# Exploring substitutions in an antibody against a DUF1413 domain

The antibody covers a helical stretch near the N-terminus of a DUF1413 domain-containing protein from Rhodobacterales, along with neighboring loops. This surface mixes charged side chains with small nonpolar patches.

Target: MTSADRIPIEAALEVRPPGEFRLPELLSDWDGRPIGEKVRLGNAFLREVRKGAFAGIRDAGRKAASGHLYCKES

Starting antibody Fv: VH: EVQLVESGGGLVQPGGSLRLSCAASGFTLSSYRMSWVRQAPGKGLEWVSVIYTGGDTLYADSVKGRFTISRHNSKNTLYLQMNSLRAEDTAVYYCARGLHDDSVWGQGTTVTVSS VL: DIVMTQSPSFLSASVGDRVTITCRASQGSNNYLAWYQQKPGKAPKLLIYATSYLHSGVPSRFSGSGSGTEFTLTISSLQPEDFATYYCQQLDSSLKYTFGQGTKLEIK

Computed backbone of the complex, before any changes:
Amino acid sequence: MTSADRIPIEAALEVRPPGEFRLPELLSDWDGRPIGEKVRLGNAFLREVRKGAFAGIRDAGRKAASGHLYCKES
Amino acid sequence: EVQLVESGGGLVQPGGSLRLSCAASGFTLSSYRMSWVRQAPGKGLEWVSVIYTGGDTLYADSVKGRFTISRHNSKNTLYLQMNSLRAEDTAVYYCARGLHDDSVWGQGTTVTVSS
Amino acid sequence: DIVMTQSPSFLSASVGDRVTITCRASQGSNNYLAWYQQKPGKAPKLLIYATSYLHSGVPSRFSGSGSGTEFTLTISSLQPEDFATYYCQQLDSSLKYTFGQGTKLEIK
Repeated sequence: MTSADRIPIEAALEVRPPGEFRLPELLSDWDGRPIGEKVRLGNAFLREVRKGAFAGIRDAGRKAASGHLYCKES
Repeated sequence: EVQLVESGGGLVQPGGSLRLSCAASGFTLSSYRMSWVRQAPGKGLEWVSVIYTGGDTLYADSVKGRFTISRHNSKNTLYLQMNSLRAEDTAVYYCARGLHDDSVWGQGTTVTVSS
Repeated sequence: DIVMTQSPSFLSASVGDRVTITCRASQGSNNYLAWYQQKPGKAPKLLIYATSYLHSGVPSRFSGSGSGTEFTLTISSLQPEDFATYYCQQLDSSLKYTFGQGTKLEIK
């Protein structure tokens, strides 16, 4: 995961309320990104979360129709 | 118990340098965004700098080019190297974890820049 | 850069009063705001995060609300220990943290 993606992701994770979310909610420019980049970033974020890289952020253990679900703990 | 303890403050002349330290306990410092926030006597809070979990840094315009935030992960310690100090840098300097949520602050260390 | 302006800058009130402090952002914000309490000689303490979420250990008389450019902190029944200065705080679009200028609350 590049710094250009990691920094805005960390900032979005800090300010969002607790609860479930999907990766596209963290990036305002998501819809404009190439599909290949979306896939690579989605896989990278999942790996980082499972390694505990973001305190208070967990894999929710399930996937919705619109992508993998994560949880921000309070 | 989660705790932050700042040290290294003191009296320094204009143009001088000082390094502040912030020892963290009860959590892994590199897993969180860490910031320095300062407060001049009788004034409000001013954010100074942040280091992200990946090691990238950002600075307030008032200190950019003069201050450097860093960390030593095995010592679980955050630093602020302050160079070319000015009278307006006089403040209590706080080390803080997660300024928006899950916030933990130290008690601060005082820096006085005076002739 | 976003400027955060608090109203009022100074407030005097009696124990038991309902107190409201407003924070206004100069531009559209990320919609999430934090509130801090600071007593003289002490580090700031987080009260409210994500606009309306109570930080652990904060009394339920404190509440936050708002969206867009206007946010409020409310103390439903003022207590003597609530004498302090209150700051709003936001992460701006440049990923810099910005504090309001503060509201000093005195208890009559």

All structures and binding effects here are computed, not measured. Numbering runs sequentially along each chain, and each variant is compared with the baseline, the best design so far.

## Heavy-chain L99N and light-chain A50V

Pairing L99N with A50V is likely a major setback. In the baseline, heavy-chain L99 in CDR-H3 hydrogen-bonds to target E14 through its backbone, and light-chain A50 in CDR-L2 rests against target P17. The variant has no reliable pose. Valine may crowd the proline, but either substitution could be responsible.

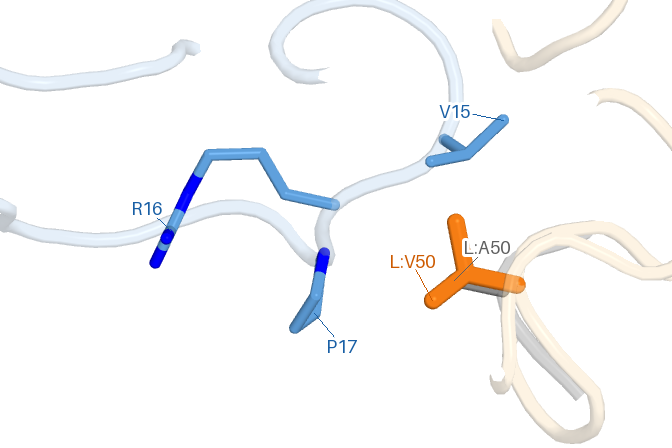
Light-chain A50V, overlaid on the baseline pose near target V15, R16 and P17, with the old side chain gray, the new one orange and the target blue. In every panel, a dashed line is a polar contact in that particular model; the text goes by what most predictions agree on, which may be fewer bonds.

## Heavy-chain G54N

G54N is instructive, because it sharply impairs predicted binding. This CDR-H2 glycine only grazes target R6 and E10, whereas asparagine packs against R6 and hydrogen-bonds to target S3. The added contacts do not explain the loss; perhaps the loop needs glycine's backbone freedom.

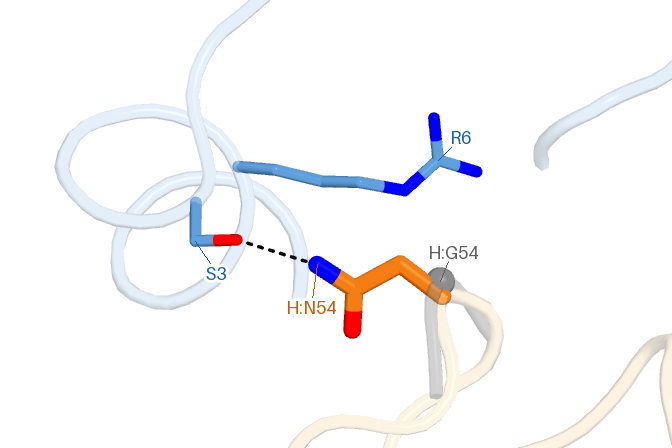
Heavy-chain G54N beside target S3 and R6.

## Light-chain Y49W

In silico, Y49W should leave affinity about the same. The framework tyrosine lies against target P18. Tryptophan keeps that contact and also reaches target K72, without evident benefit, so tyrosine stays.

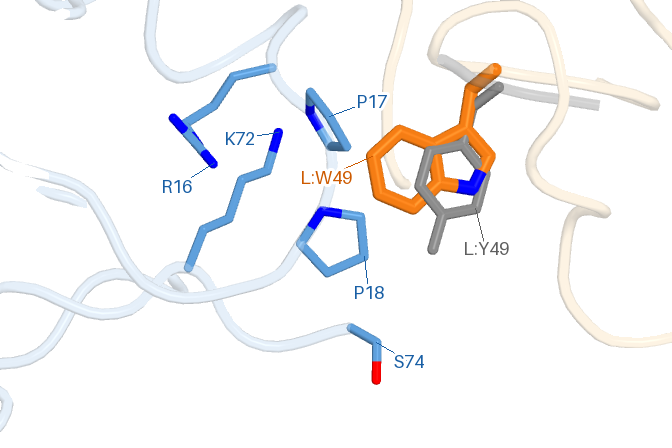
Light-chain Y49W near target P17, P18 and K72.

## Heavy-chain D101S and light-chain L95W

With D101S and L95W, the modelled interaction keeps roughly the baseline's strength. Heavy-chain D101 in CDR-H3 forms a salt bridge with target K72 but sits near the like-charged target E14. Serine gives up both and hydrogen-bonds to the E14 backbone. In CDR-L3, tryptophan adds target A11 to leucine's contacts with I7 and P8. Gains and losses may cancel, and neither substitution is kept.

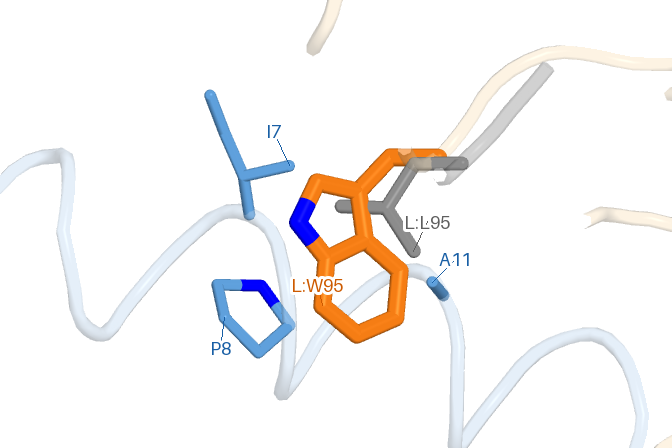
Light-chain L95W beside target I7, P8 and A11.

## Heavy-chain R33Y and light-chain Y32I

The predicted affinity of the R33Y and Y32I variant falls far below the baseline. Heavy-chain R33 in CDR-H1 forms salt bridges with target E10 and E14 and hydrogen-bonds to the E10 backbone. Light-chain Y32 in CDR-L1 covers target V15, R16 and P17. With both replaced, no dependable pose emerges, and their effects cannot be separated.

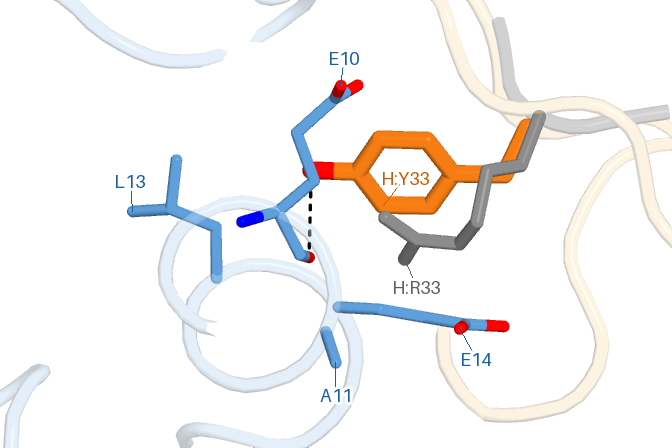
Heavy-chain R33Y near target E10 and E14.

## Light-chain Y49L and A50T

Together, Y49L and A50T are likely a large step backward. The original residues lie against target P18 and P17, respectively, and the variant cannot be placed with confidence. Aromatic faces suit proline rings, so losing tyrosine may matter, as may threonine's extra bulk.

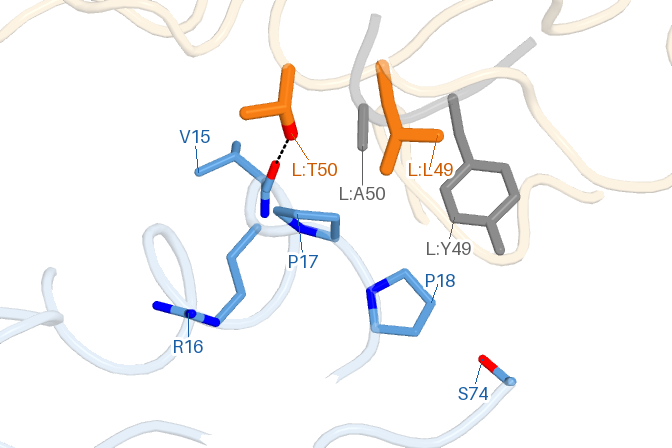
Light-chain A50T and Y49L near target P17 and P18.

## Heavy-chain H100N

H100N is instructive, because it improves predicted binding. Like histidine, asparagine at this CDR-H3 position packs against target E14 and V15 and hydrogen-bonds to E14 through its backbone. The unchanged contacts leave the gain unexplained. This variant becomes the baseline.

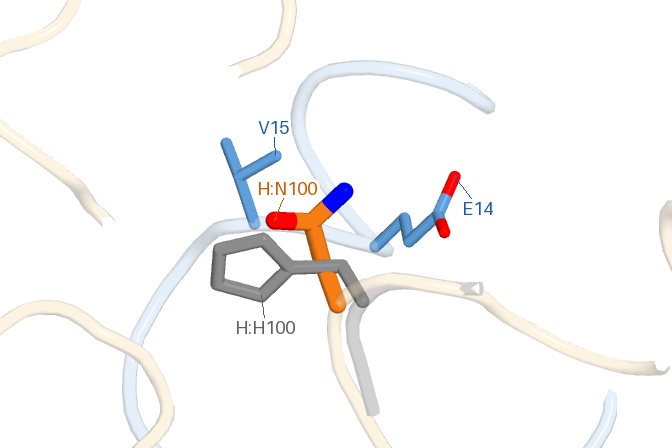
Heavy-chain H100N beside target E14 and V15.

## Heavy-chain D56T and light-chain A50E

In silico, D56T with A50E should lower affinity greatly. Heavy-chain D56 in CDR-H2 hydrogen-bonds to target S3 and touches I7, while light-chain A50 meets target P17. The variant yields no trustworthy pose. A charged glutamate seems a poor partner for proline, though losing the aspartate could also contribute.

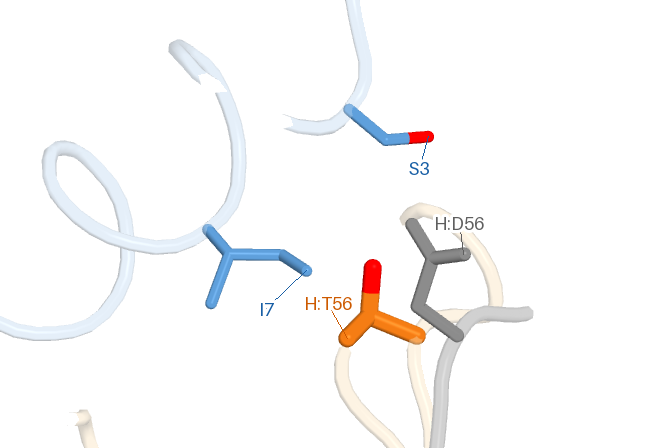
Heavy-chain D56T, overlaid on the baseline pose near target S3 and I7.

## Heavy-chain G54E

With G54E, the modelled interaction loses much of the baseline's strength. Glycine sits at the edge of target R6 and E10, and with glutamate the pose becomes uncertain. Repulsion by E10 is possible, but neutral asparagine also fares badly, suggesting that space or loop shape is the shared problem.

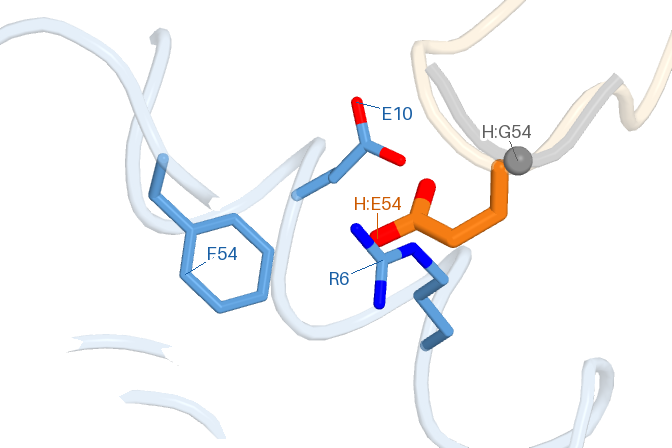
Heavy-chain G54E, overlaid on the baseline pose near target R6, E10 and F54.

## Heavy-chain R33Q and D101Y

The predicted affinity of the R33Q and D101Y variant improves on the baseline. Glutamine gives up arginine's salt bridges but retains its packing against target E10 and E14 and its hydrogen bond to the E10 backbone. Tyrosine loses the salt bridge to target K72, removes the negative charge near E14, packs against E14, G56 and K72, and hydrogen-bonds to the target E73 backbone.

Broader packing may outweigh the lost charge pairs, although neither substitution can be credited alone. Both join H100N in the baseline.

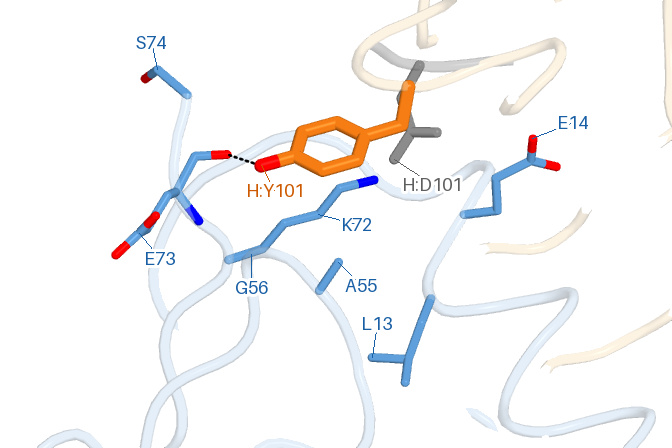
Heavy-chain D101Y among target E14, G56, K72 and E73.

## Heavy-chain L99S and light-chain Y53K

Combining L99S with Y53K is likely a severe setback. Serine preserves the backbone hydrogen bond to target E14, but lysine in CDR-L2 loses tyrosine's hold on target P17 and P18. Heavy-chain N100 and light-chain Y97 also lose contacts with E14, and heavy-chain Y101 loses its bond to target E73. Either substitution could be unsettling the wider interface.

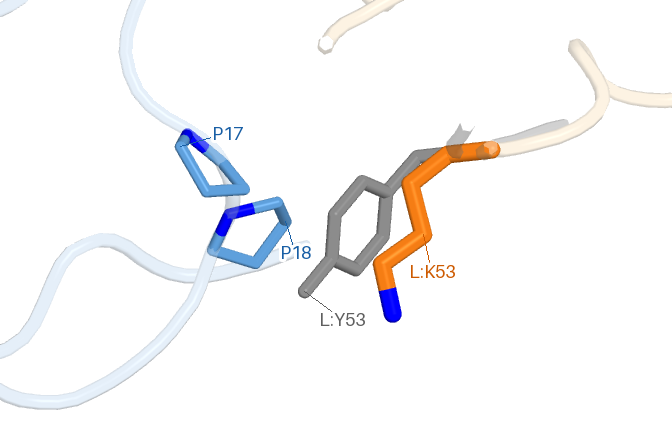
Light-chain Y53K near target P17 and P18.

## Heavy-chain D56H

D56H is instructive, because it impairs predicted binding. Histidine touches target S3 and I7 but lacks aspartate's hydrogen bond to S3. Packing alone apparently cannot replace that bond, so aspartate stays.

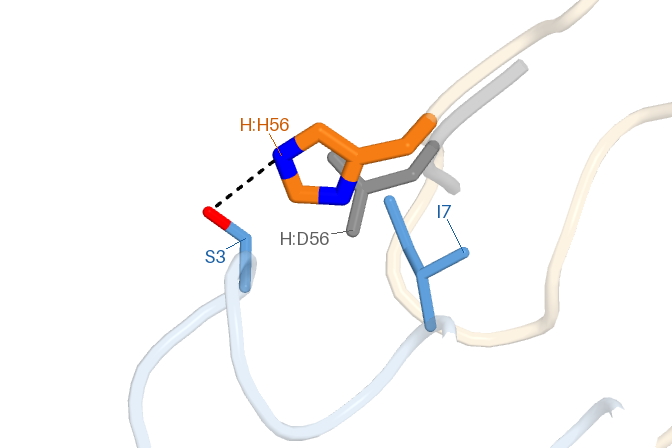
Heavy-chain D56H beside target S3 and I7.

## Heavy-chain T53I

In silico, T53I should make little difference to affinity. In CDR-H2, isoleucine loses threonine's side-chain hydrogen bonds to target R6 and E10 but keeps the backbone bond to E10. It gains packing against target F54, while heavy-chain G54 adds a backbone bond to E10. The trade appears even, and threonine stays.

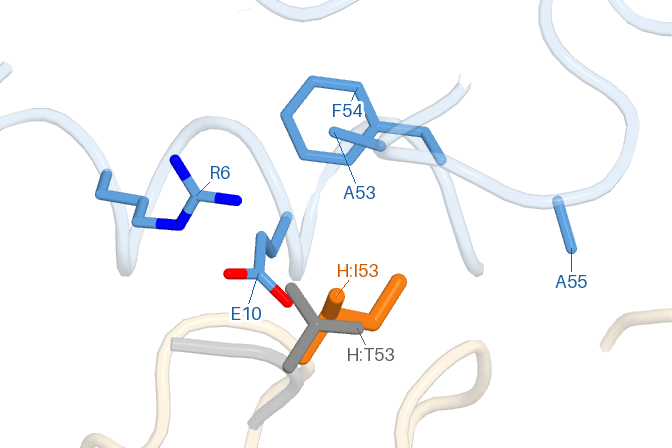
Heavy-chain T53I near target R6, E10 and F54.

## Heavy-chain L29F and N100H

With L29F and N100H, the modelled interaction gains strength over the baseline. Neither leucine nor phenylalanine at position 29 in CDR-H1 steadily touches the target, and the restored histidine makes the same contacts as asparagine. Elsewhere, heavy-chain S31 gains packing and a backbone-to-backbone hydrogen bond with target A55, and heavy-chain T53 bonds to the target A53 backbone. Hydrogen bonds from heavy-chain Y101 to target E73 and light-chain Y97 to target E14 disappear.

Phenylalanine may reshape CDR-H1 from within, but it is not tested alone. Both substitutions enter the baseline.

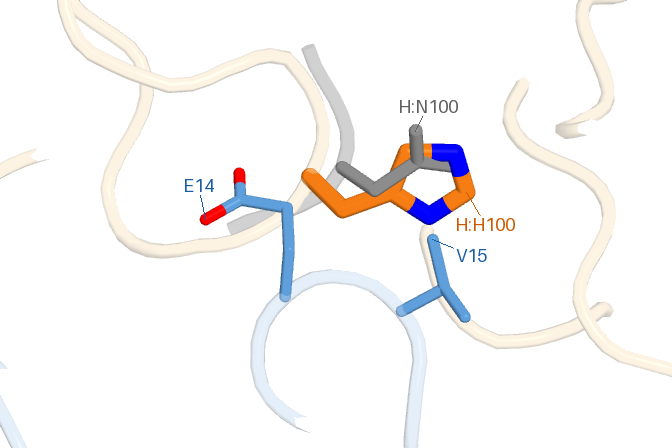
Heavy-chain N100H beside target E14 and V15.

## Heavy-chain T53P and Y101W

The predicted affinity of the T53P and Y101W variant declines relative to the baseline. Tryptophan extends tyrosine's contacts to target E73 and S74, hydrogen-bonding to both backbones. Proline, lacking a hydroxyl and a backbone NH, loses threonine's bonds to target R6, E10 and A53. Heavy-chain Q33 also stops packing against E10, and heavy-chain D56 now lies near that like charge. Disruption around E10 plausibly outweighs the added contacts, and neither substitution is kept.

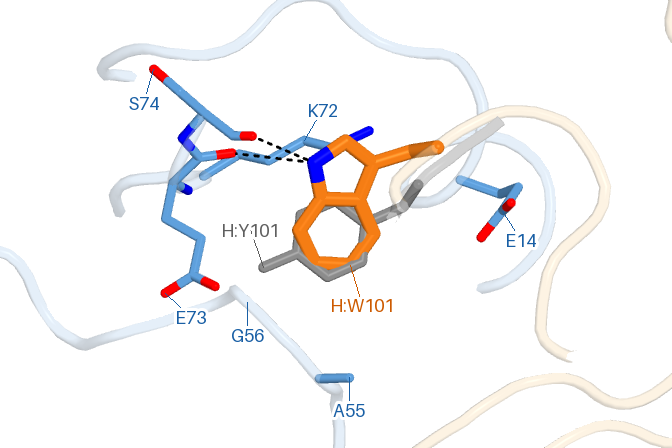
Heavy-chain Y101W near target E14, K72, E73 and S74.

## What this target wants from a binder

The best design carries heavy-chain L29F, R33Q and D101Y, with position 100 back to histidine. Its interface is confidently modelled, and its predicted binding is far better than that of the starting antibody.

Final design: VH: EVQLVESGGGLVQPGGSLRLSCAASGFTFSSYQMSWVRQAPGKGLEWVSVIYTGGDTLYADSVKGRFTISRHNSKNTLYLQMNSLRAEDTAVYYCARGLHYDSVWGQGTTVTVSS VL: DIVMTQSPSFLSASVGDRVTITCRASQGSNNYLAWYQQKPGKAPKLLIYATSYLHSGVPSRFSGSGSGTEFTLTISSLQPEDFATYYCQQLDSSLKYTFGQGTKLEIK

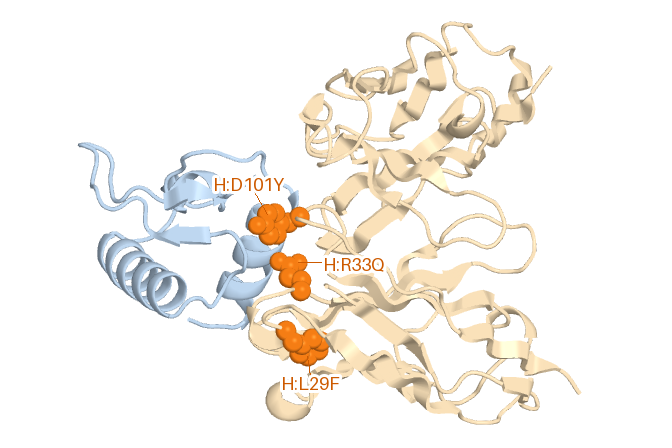
The final complex, with the target pale blue, the antibody pale orange and side chains that differ from the start as orange spheres.

The predictions favor surrounding target E10 and E14 with hydrogen bonds and packing, without requiring salt bridges. Heavy-chain Q33 and the backbones of heavy-chain 53, 54 and 99–101 supply many of these contacts. Neutral Q33 paired with aromatic Y101 does well, and position 100 accepts histidine or asparagine. Heavy-chain F29 accompanies added contact with target A55.

In CDR-H2, the models prefer glycine at 54, a hydrogen-bonding aspartate at 56, and threonine or isoleucine at 53. On the light chain, they favor keeping aromatics at 32, 49 and 53 and a small alanine at 50 against target V15 through P18, with L91 and L95 covering the helix's nonpolar residues.

The clearest changes to avoid are asparagine or glutamate at heavy-chain 54 and histidine at 56. Proline at heavy-chain 53, a larger light-chain 50 and loss of the light-chain aromatics also look risky, though each appears only alongside another substitution.